Researcher: The target is an ArsR family transcriptional regulator from a Nitrososphaerota archaeon.

Target sequence: MENQKIKKAILTAMADPEMVNIINSTMYQSKSVYDIIMETKMPHTTAYRKIKWLVEQDLLVVDRICITDEGKKYSLFLSVFRSIVVKYENMKIVIETEQNIDPVNRLTERFFSL

Starting antibody Fv, each chain numbered sequentially: VH: QVQLQESGAEVMKPGASVKISCKATGYNFTSFLMEWVKQRPGHGLEWIGEIFPGNGNTYYNEKFKGKATFTADTSSNTAYMQLSSLTSEDSAVYYCARSSHHRKYWGQGTTLTVSS VL: DIELTQSPATLSVTPGDSVSLSCRASQSVFSSLHWYQQKSHESPRLLIKYADELESGIPSRFSGSGSGTDFTLSINSVETEDFGMYFCQQKFQQPKTFGGGTKLEIK

Folding the sequences together gives this model.
């Protein structure tokens, strides 16, 4: 059973076509903001803002940190969920999810290796 | 400059295993994905999967699960692909490749011949 | 898996001709469609990334277009060094599948 905060975040994201595109783009493979922009052709400012919001709401996670050939760091983002089903039943919103991977466990393991 | 140097050609018997290496130079090995690609004559290119050397995470194309195993040695900046239980279907050229935002670099290819 | 269908399988042309190669995806890959050239006995070479972005060092006679499911690689005034195999690849979702290829050959 998901708490009320994450339920609201999921509904907000699913109502936003650009957020849905970001989730779709990162559902089966982690991607950078650049990858997402180039794939979807969404405005640069929009992509950064919505990706940041999705991370803040725990709908995206940082899967790994890469560098450019010039040595600048950038993050690859992965959708927390593989599937999301929204039902309205018995005067209640019920959200069923299938998690992609345990992104918290992967981040924790990386930090412990430091 | 980025270079990927693969190990030399291999001739193997059916049922054996082989380990193909891909030595990376000219970039930070742990910060880029390494991909593996198979090319059989007349069959085009097949994506085998990838490894992220920085954390060892792998993804395999379902067709190659149980056949291919990726590892990476960060001390030698070398990625490895092991192919197990070799058959004639495994005879091919195998490439390693590194991708970034703007660039793709390929190894020279390793020819594997599996003969009875 | 996302299937990529390239057509034609073979394209026979005379140097100086302009040509178009097709790649069609079984579902939308947005603009995550990339084109490679492979000459005999060589590794593939990236030509076009993200449907329409020319890779550094590739001649401007190469261009790409399309989005979603239908993509085109165009070569304006084919030169003798352009003959070989051309592959498309989608990198929208894993597995990052390739098309079957188009052979560009001299007529």
């Amino acid at each position: 059973m998901e708490n009320q905060k994450i339920k609201k975040a999921i509904l907000t994201a699913m109502a936003d076509p650009e957020m849905v595109n970001i989730i779709n783009s990162t559902m089966y493979q982690s991607k950078s903001v650049y990858d997402i922009i180039m794939e979807t052709k969404m405005p640069h400012t929009t992509a950064y803002r919505k990706i940041k919001w999705l991370v803040e709401q725990d709908l995206l996670v940082v899967d790994r940190i890469c560098i450019t050939d010039e040595g600048k760091k950038y993050s690859l983002f992965l959708s927390v969920f593989r599937s999301i089903v929204v039902k309205y039943e018995n005067m209640k919103i019920v959200i069923e999810t299938e998690q992609n991977i345990d992104p918290v466990n992967r981040l924790t393991e990386r930090f412990f290796s430091l | 400059q980025v270079q990927l140097q693969e190990s030399g050609a291999e001739v193997m018997k059916p049922g054996a295993s082989v380990k193909i290496s891909c030595k990376a130079t000219g970039y930070n090995f742990t910060s880029f994905l390494m991909e593996w690609v198979k090319q059989r004559p007349g069959h085009g290119l097949e994506w085998i999967g990838e490894i992220f050397p920085g954390n060892g995470n792998t993804y395999y194309n379902e067709k190659f699960k149980g056949k291919a195993t990726f590892t990476a040695d960060t001390s030698s900046n070398t990625a490895y692909m092991q192919l197990s239980s070799l058959t004639s279907e495994d005879s091919a050229v195998y490439y390693c490749a590194r991708s970034s935002h703007h660039r793709k670099y390929w190894g020279q290819g390793t020819t594997l011949t599996v003969s009875s | 898996d996302i299937e990529l269908t390239q057509s034609p399988a073979t394209l026979s042309v005379t140097p100086g001709d302009s040509v178009s190669l097709s790649c069609r995806a079984s579902q939308s890959v947005f603009s995550s469609l990339h084109w490679y050239q492979q000459k005999s006995h060589e590794s593939p070479r990236l030509l076009i990334k993200y449907a329409d972005e020319l890779e550094s060092g590739i001649p401007s006679r190469f261009s790409g277009s399309g989005s979603g499911t239908d993509f085109t690689l165009s070569i304006n005034s084919v030169e003798t060094e352009d003959f070989g195999m051309y592959f498309c690849q989608q990198k929208f979702q894993q597995p990052k599948t390739f098309g079957g290829g188009t052979k560009l050959e001299i007529k």

Modeller: Every structure and binding effect here is computed rather than measured.

Researcher: What happens with heavy-chain F52N and R98A? F52 rests against target R64 and C66, and R98 forms a salt bridge with target D69.

Modeller: They are predicted to impair binding, so the starting design remains the baseline. N52 hydrogen-bonds to R64, but A98 has no lasting contact. The antibody shifts, and heavy-chain F32 leaves target I67 and T68. Losing the ring, the charge pair or both could be responsible.

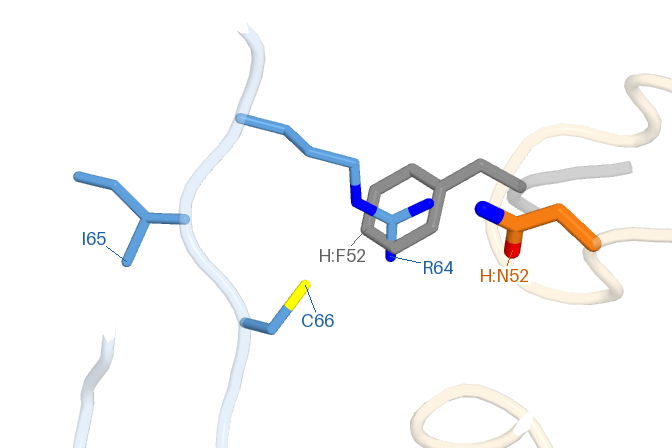
Heavy-chain F52N near target R64 and C66, with the old side chain gray, the new one orange and target residues blue. Here and below, any dashes link polar atoms that lie close in one sampled model; only those that persist from model to model count as bonds in the text.

Researcher: And light-chain E53N with Q93R? E53 hydrogen-bonds to target Y34, and Q93 lies against target Y28.

Modeller: This step is predicted to improve binding, and both replacements enter the baseline. N53 only grazes target M38 and K41, while R93 stays on Y28. The contacts offer no clear explanation, though removing a negative charge near target D35 and E39 may help.

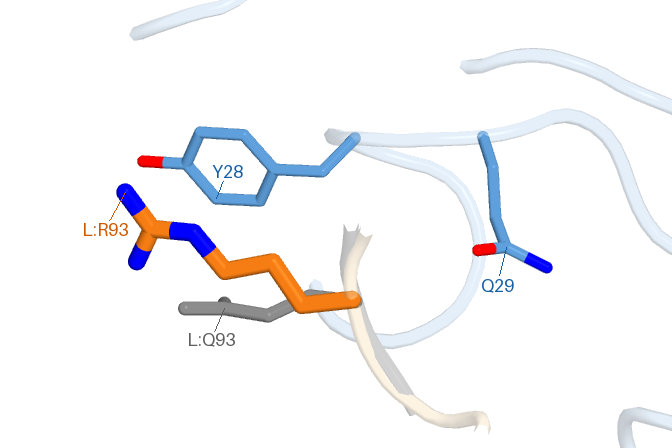
Light-chain Q93R beside target Y28 and Q29.

Researcher: What about light-chain F92R and R93Q? F92 covers target N24 and S25, with a backbone hydrogen bond to target K31, and R93 touches Y28.

Modeller: The pair is predicted to impair binding severely and is dropped. No reliable bound arrangement emerges. Since Q93 merely restores the starting residue, I suspect the exchange of a flat ring for a flexible, charged side chain at 92.

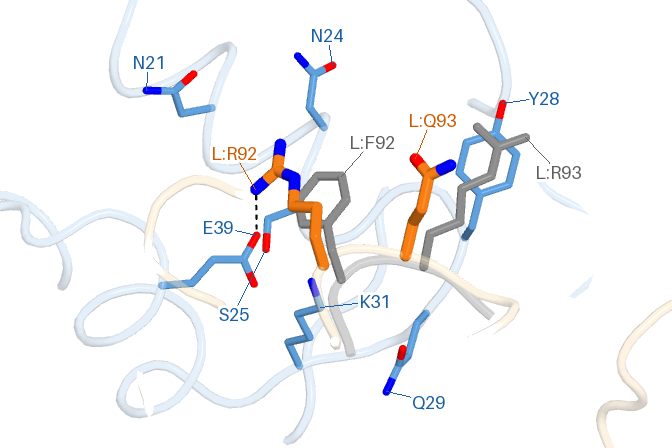
Light-chain F92R and R93Q with target N24, S25, Y28 and K31.

Researcher: Suppose heavy-chain R98K accompanies light-chain R93Y, changing the partners of target D69 and Y28?

Modeller: That is predicted to impair binding, so the baseline stands. K98 keeps the salt bridge, but Y93 leaves Y28 and just brushes target Q29, to which light-chain Q94 loses a backbone hydrogen bond. The disturbed loop may be the cost, or lysine may substitute imperfectly for arginine.

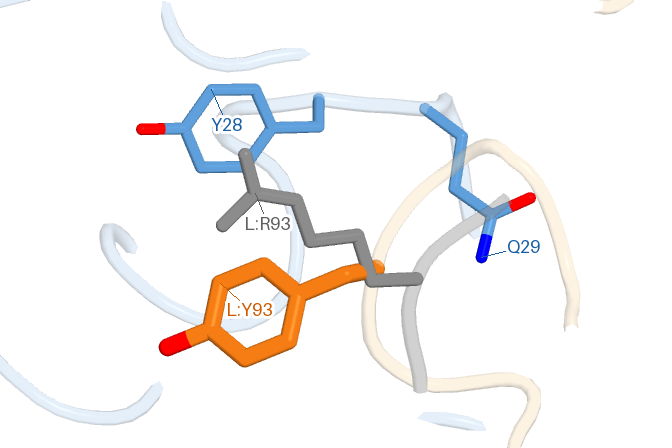
Light-chain R93Y near target Y28 and Q29.

Researcher: How do light-chain S32G and D52T fare? S32 hydrogen-bonds to target E39, and D52 pairs with target K41.

Modeller: Together they are predicted to impair binding, and neither stays. G32 and T52 hardly reach those partners. Glycine has no hydroxyl and threonine no charge, so the likely cause is the loss of these polar links.

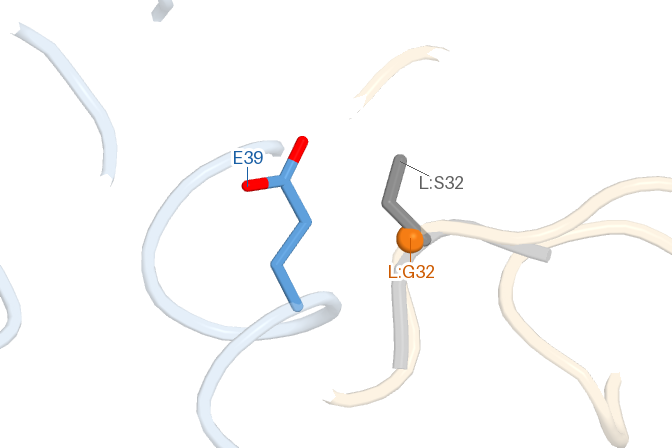
Light-chain S32G beside target E39.

Researcher: Take heavy-chain R98E with light-chain Y50L. R98 pairs with D69, while Y50 sits against target Y34, M38 and E39 and hydrogen-bonds to target D35.

Modeller: These are predicted to impair binding greatly and are discarded. The antibody has no dependable placement. Glutamate would probably repel D69, and leucine lacks tyrosine's broad face and hydroxyl, but their effects cannot be separated.

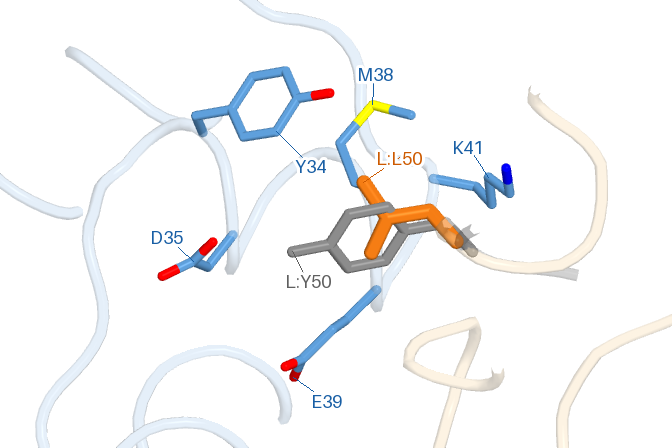
Light-chain Y50L, laid onto the baseline's pose, with target Y34, D35, M38 and E39.

Researcher: What of heavy-chain N28I and L33D in CDR-H1? N28 leans on target I67, and L33 scarcely meets target R64.

Modeller: Both join the baseline, as the step is predicted to improve binding. I28 offers I67 a nonpolar neighbour, and D33 makes a salt bridge with R64. Each suits its partner's chemistry, so either or both may contribute.

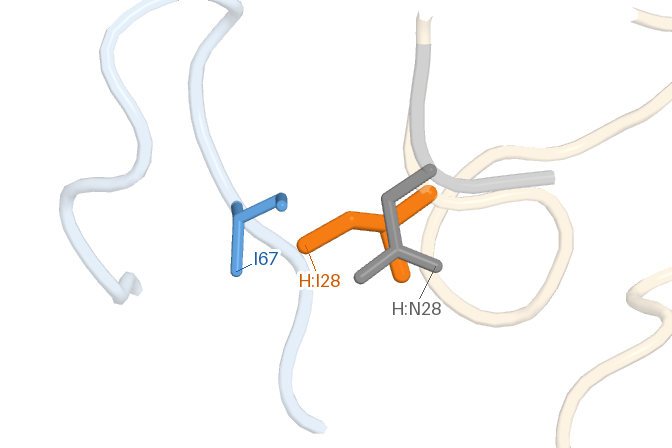
Heavy-chain N28I beside target I67.

Researcher: And heavy-chain R98Y with light-chain S32N, where the old residues bond to target D69 and E39 respectively?

Modeller: The combination is predicted to impair binding and is set aside. Y98 hydrogen-bonds to D69 without pairing charges, and N32 still bonds to E39. Light-chain Y50 and F92 lose touch with target Y34 and S25 respectively. The missing charge or the looser fit could explain it.

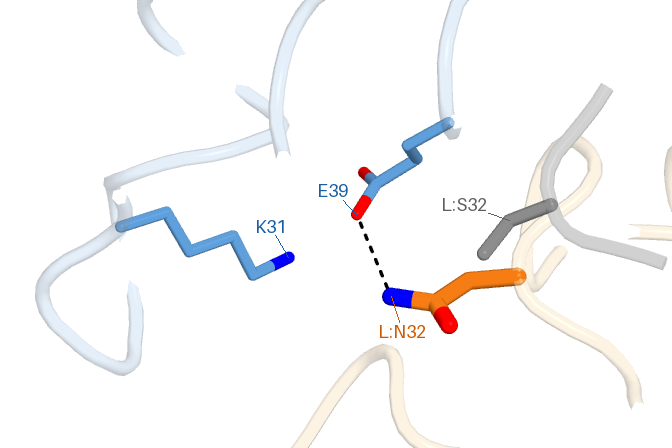
Light-chain S32N with target K31 and E39.

Researcher: What follows from heavy-chain F32H and light-chain R93Q? F32 lies on target I67 and T68, and R93 on Y28.

Modeller: Predicted binding is about the same, so the baseline holds. H32 hydrogen-bonds to the I67 backbone, and Q93 keeps the Y28 contact. Heavy-chain S100 and H101 lose hydrogen bonds to target D69 and S32 respectively, so gains and losses may cancel.

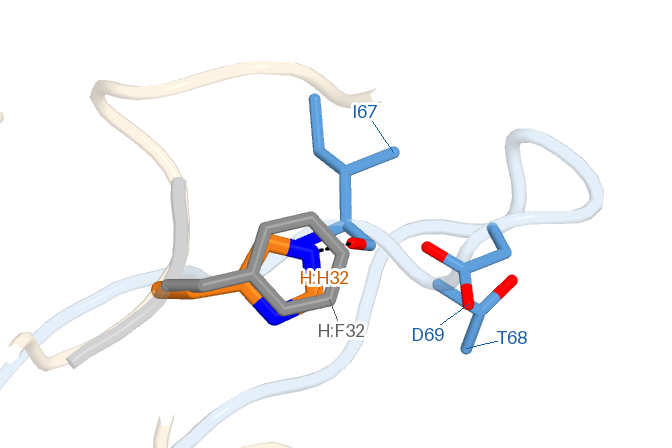
Heavy-chain F32H near target I67, T68 and D69.

Researcher: Consider heavy-chain I28P with light-chain S31D. I28 touches I67, and S31 meets target E39, including a hydrogen bond between their backbones.

Modeller: They are predicted to leave binding essentially unchanged and are not kept. P28 and D31 preserve those contacts. D31 gains a salt bridge to target K41 as light-chain D52 loses its own, apparently just trading one partner for another.

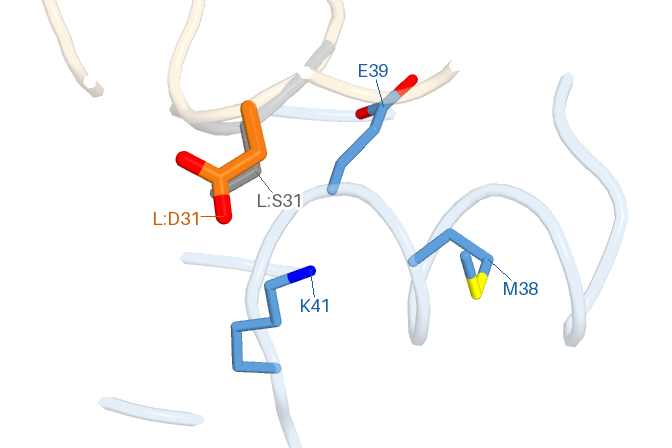
Light-chain S31D with target M38, E39 and K41.

Researcher: How about heavy-chain I28M and S100K? I28 contacts I67, and S100, in CDR-H3, hydrogen-bonds to D69.

Modeller: The replacements are predicted to impair binding, and we keep the baseline. M28 stays on I67, but K100 bonds to target Y74 instead of the acidic D69. Heavy-chain H101 loses target Y74 and S32, and heavy-chain F32 loses I67. The lysine may be displacing its neighbour.

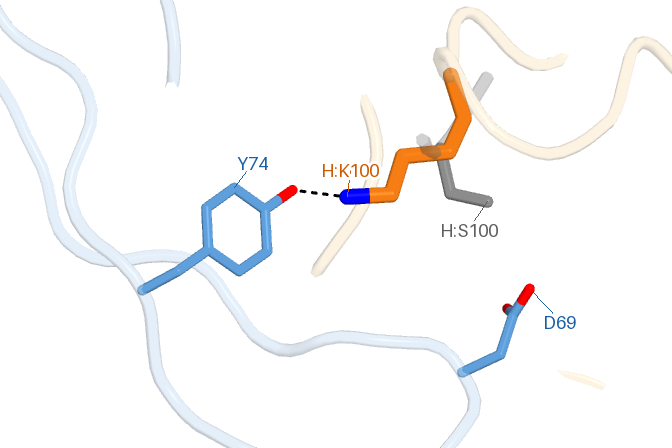
Heavy-chain S100K with target D69 and Y74.

Researcher: What if heavy-chain R98L is paired with light-chain F30K? R98 has its bridge to D69, and F30 rests on target N21.

Modeller: That is predicted to impair binding sharply, so neither is retained. K30 hydrogen-bonds to N21, but L98 finds no stable partner, and heavy-chain H101 loses its bond to target S32. Leaving D69 without its countercharge probably matters, and losing the ring may add to it.

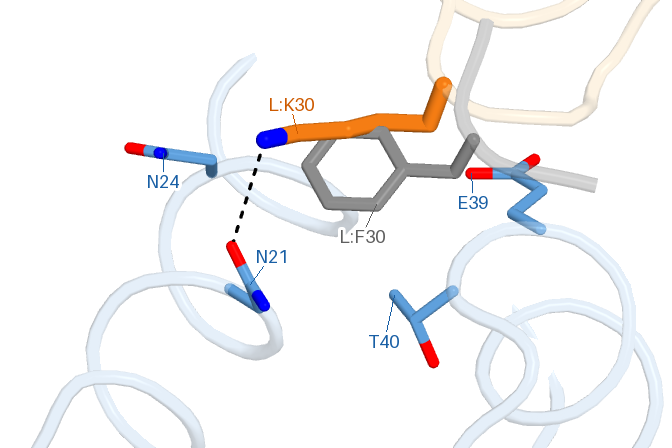
Light-chain F30K near target N21, N24 and E39.

Researcher: And heavy-chain S31G with F32H? Both old residues touch target I67, and F32 also reaches T68.

Modeller: The two are predicted to improve binding and become part of the baseline. G31 and H32 both hydrogen-bond to the I67 backbone, although heavy-chain S100 lets go of D69. Glycine's flexibility may let the loop fit the target strand. F32H had a different companion earlier, so glycine cannot take sole credit.

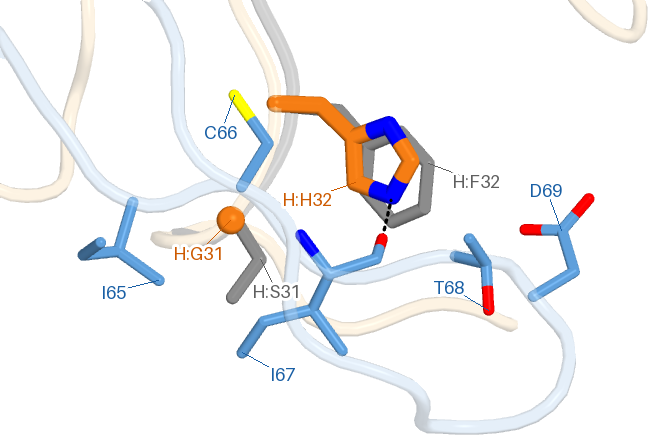
Heavy-chain S31G and F32H along target C66, I67 and T68.

Researcher: What do heavy-chain D33P and light-chain R93Q do? D33 pairs with R64, and R93 lies against Y28.

Modeller: They are predicted to impair binding and go no further. Q93 still touches Y28, but P33 makes no consistent contact. The lost salt bridge is the likelier cause, and proline may also constrain the loop.

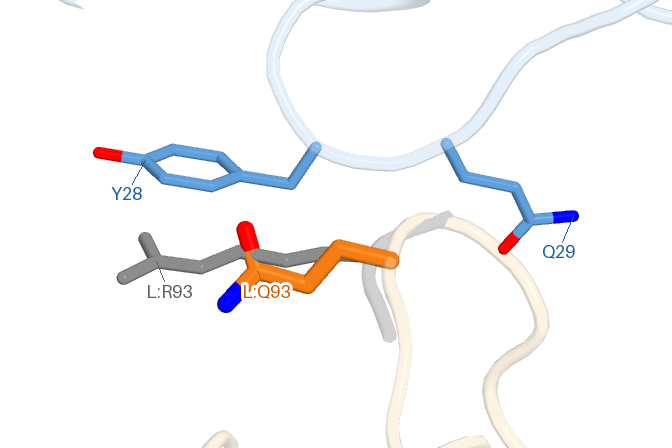
Light-chain R93Q alongside target Y28 and Q29.

Researcher: What about heavy-chain S100Y and R103K? Neither old residue has a persistent target contact in the baseline.

Modeller: Little change in binding is predicted, and the baseline stays. Y100 settles against target T68 and Y74, while K103 remains unengaged. The added contact brings no evident gain.

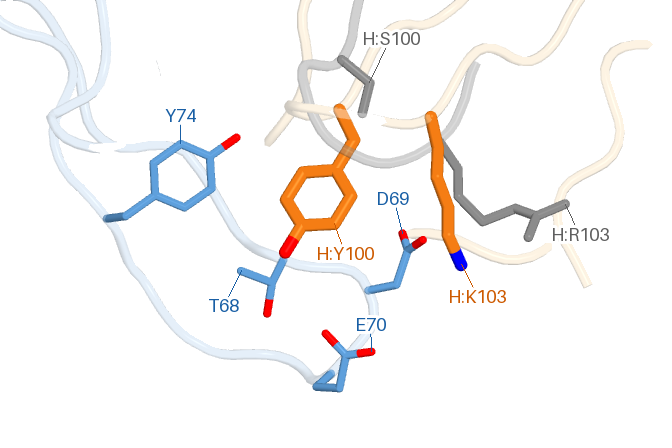
Heavy-chain S100Y and R103K with target T68, D69 and Y74.

Researcher: Which design is best overall?

Modeller: The one with heavy-chain N28I, S31G, F32H and L33D, plus light-chain E53N and Q93R. It is predicted to bind far better than the start, with a confidently modelled interface.

Final sequence: VH: QVQLQESGAEVMKPGASVKISCKATGYIFTGHDMEWVKQRPGHGLEWIGEIFPGNGNTYYNEKFKGKATFTADTSSNTAYMQLSSLTSEDSAVYYCARSSHHRKYWGQGTTLTVSS VL: DIELTQSPATLSVTPGDSVSLSCRASQSVFSSLHWYQQKSHESPRLLIKYADNLESGIPSRFSGSGSGTDFTLSINSVETEDFGMYFCQQKFRQPKTFGGGTKLEIK

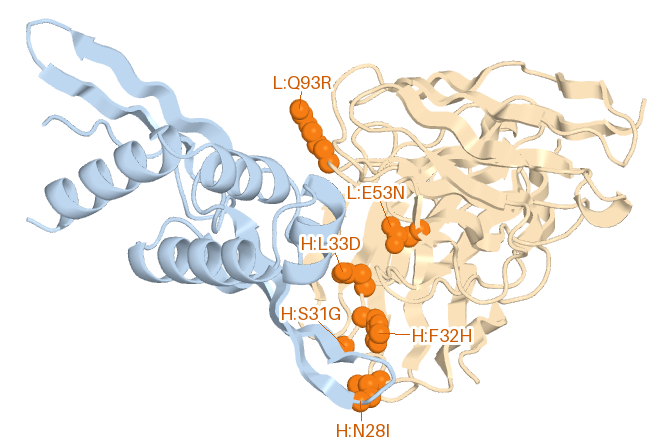
The whole final complex, with the target pale blue, the antibody pale orange and side chains that differ from the start as orange spheres.

Researcher: What does this target want from a binder?

Modeller: On the heavy chain, the predictions favor complementary charges: D33 and E50 for target R64, and R98 for target D69. Every step replacing R98 fares worse, even with lysine, though each includes another replacement. Target I67 suits a nonpolar side chain at 28 and backbone hydrogen bonds from G31 and H32. The rings of F52 and H101 cover target R64 and C66, and Y34 and Y74, respectively.

On the light chain, they favor aromatic Y50 against the helix bearing target Y34 and M38, with F92 and F30 over target N24, S25 and N21. A small hydrogen-bond donor at 32 suits target E39, and an acid at 52 suits target K41, with no evident gain from another at 31. R93 and Q94 hold target Y28 and Q29, and N53 needs little contact.

The predictions discourage removing the charge pairs, giving up the light-chain rings or putting lysine at heavy-chain 100. Because replacements come in pairs, these preferences are inferences, and an extra contact does not always improve predicted binding.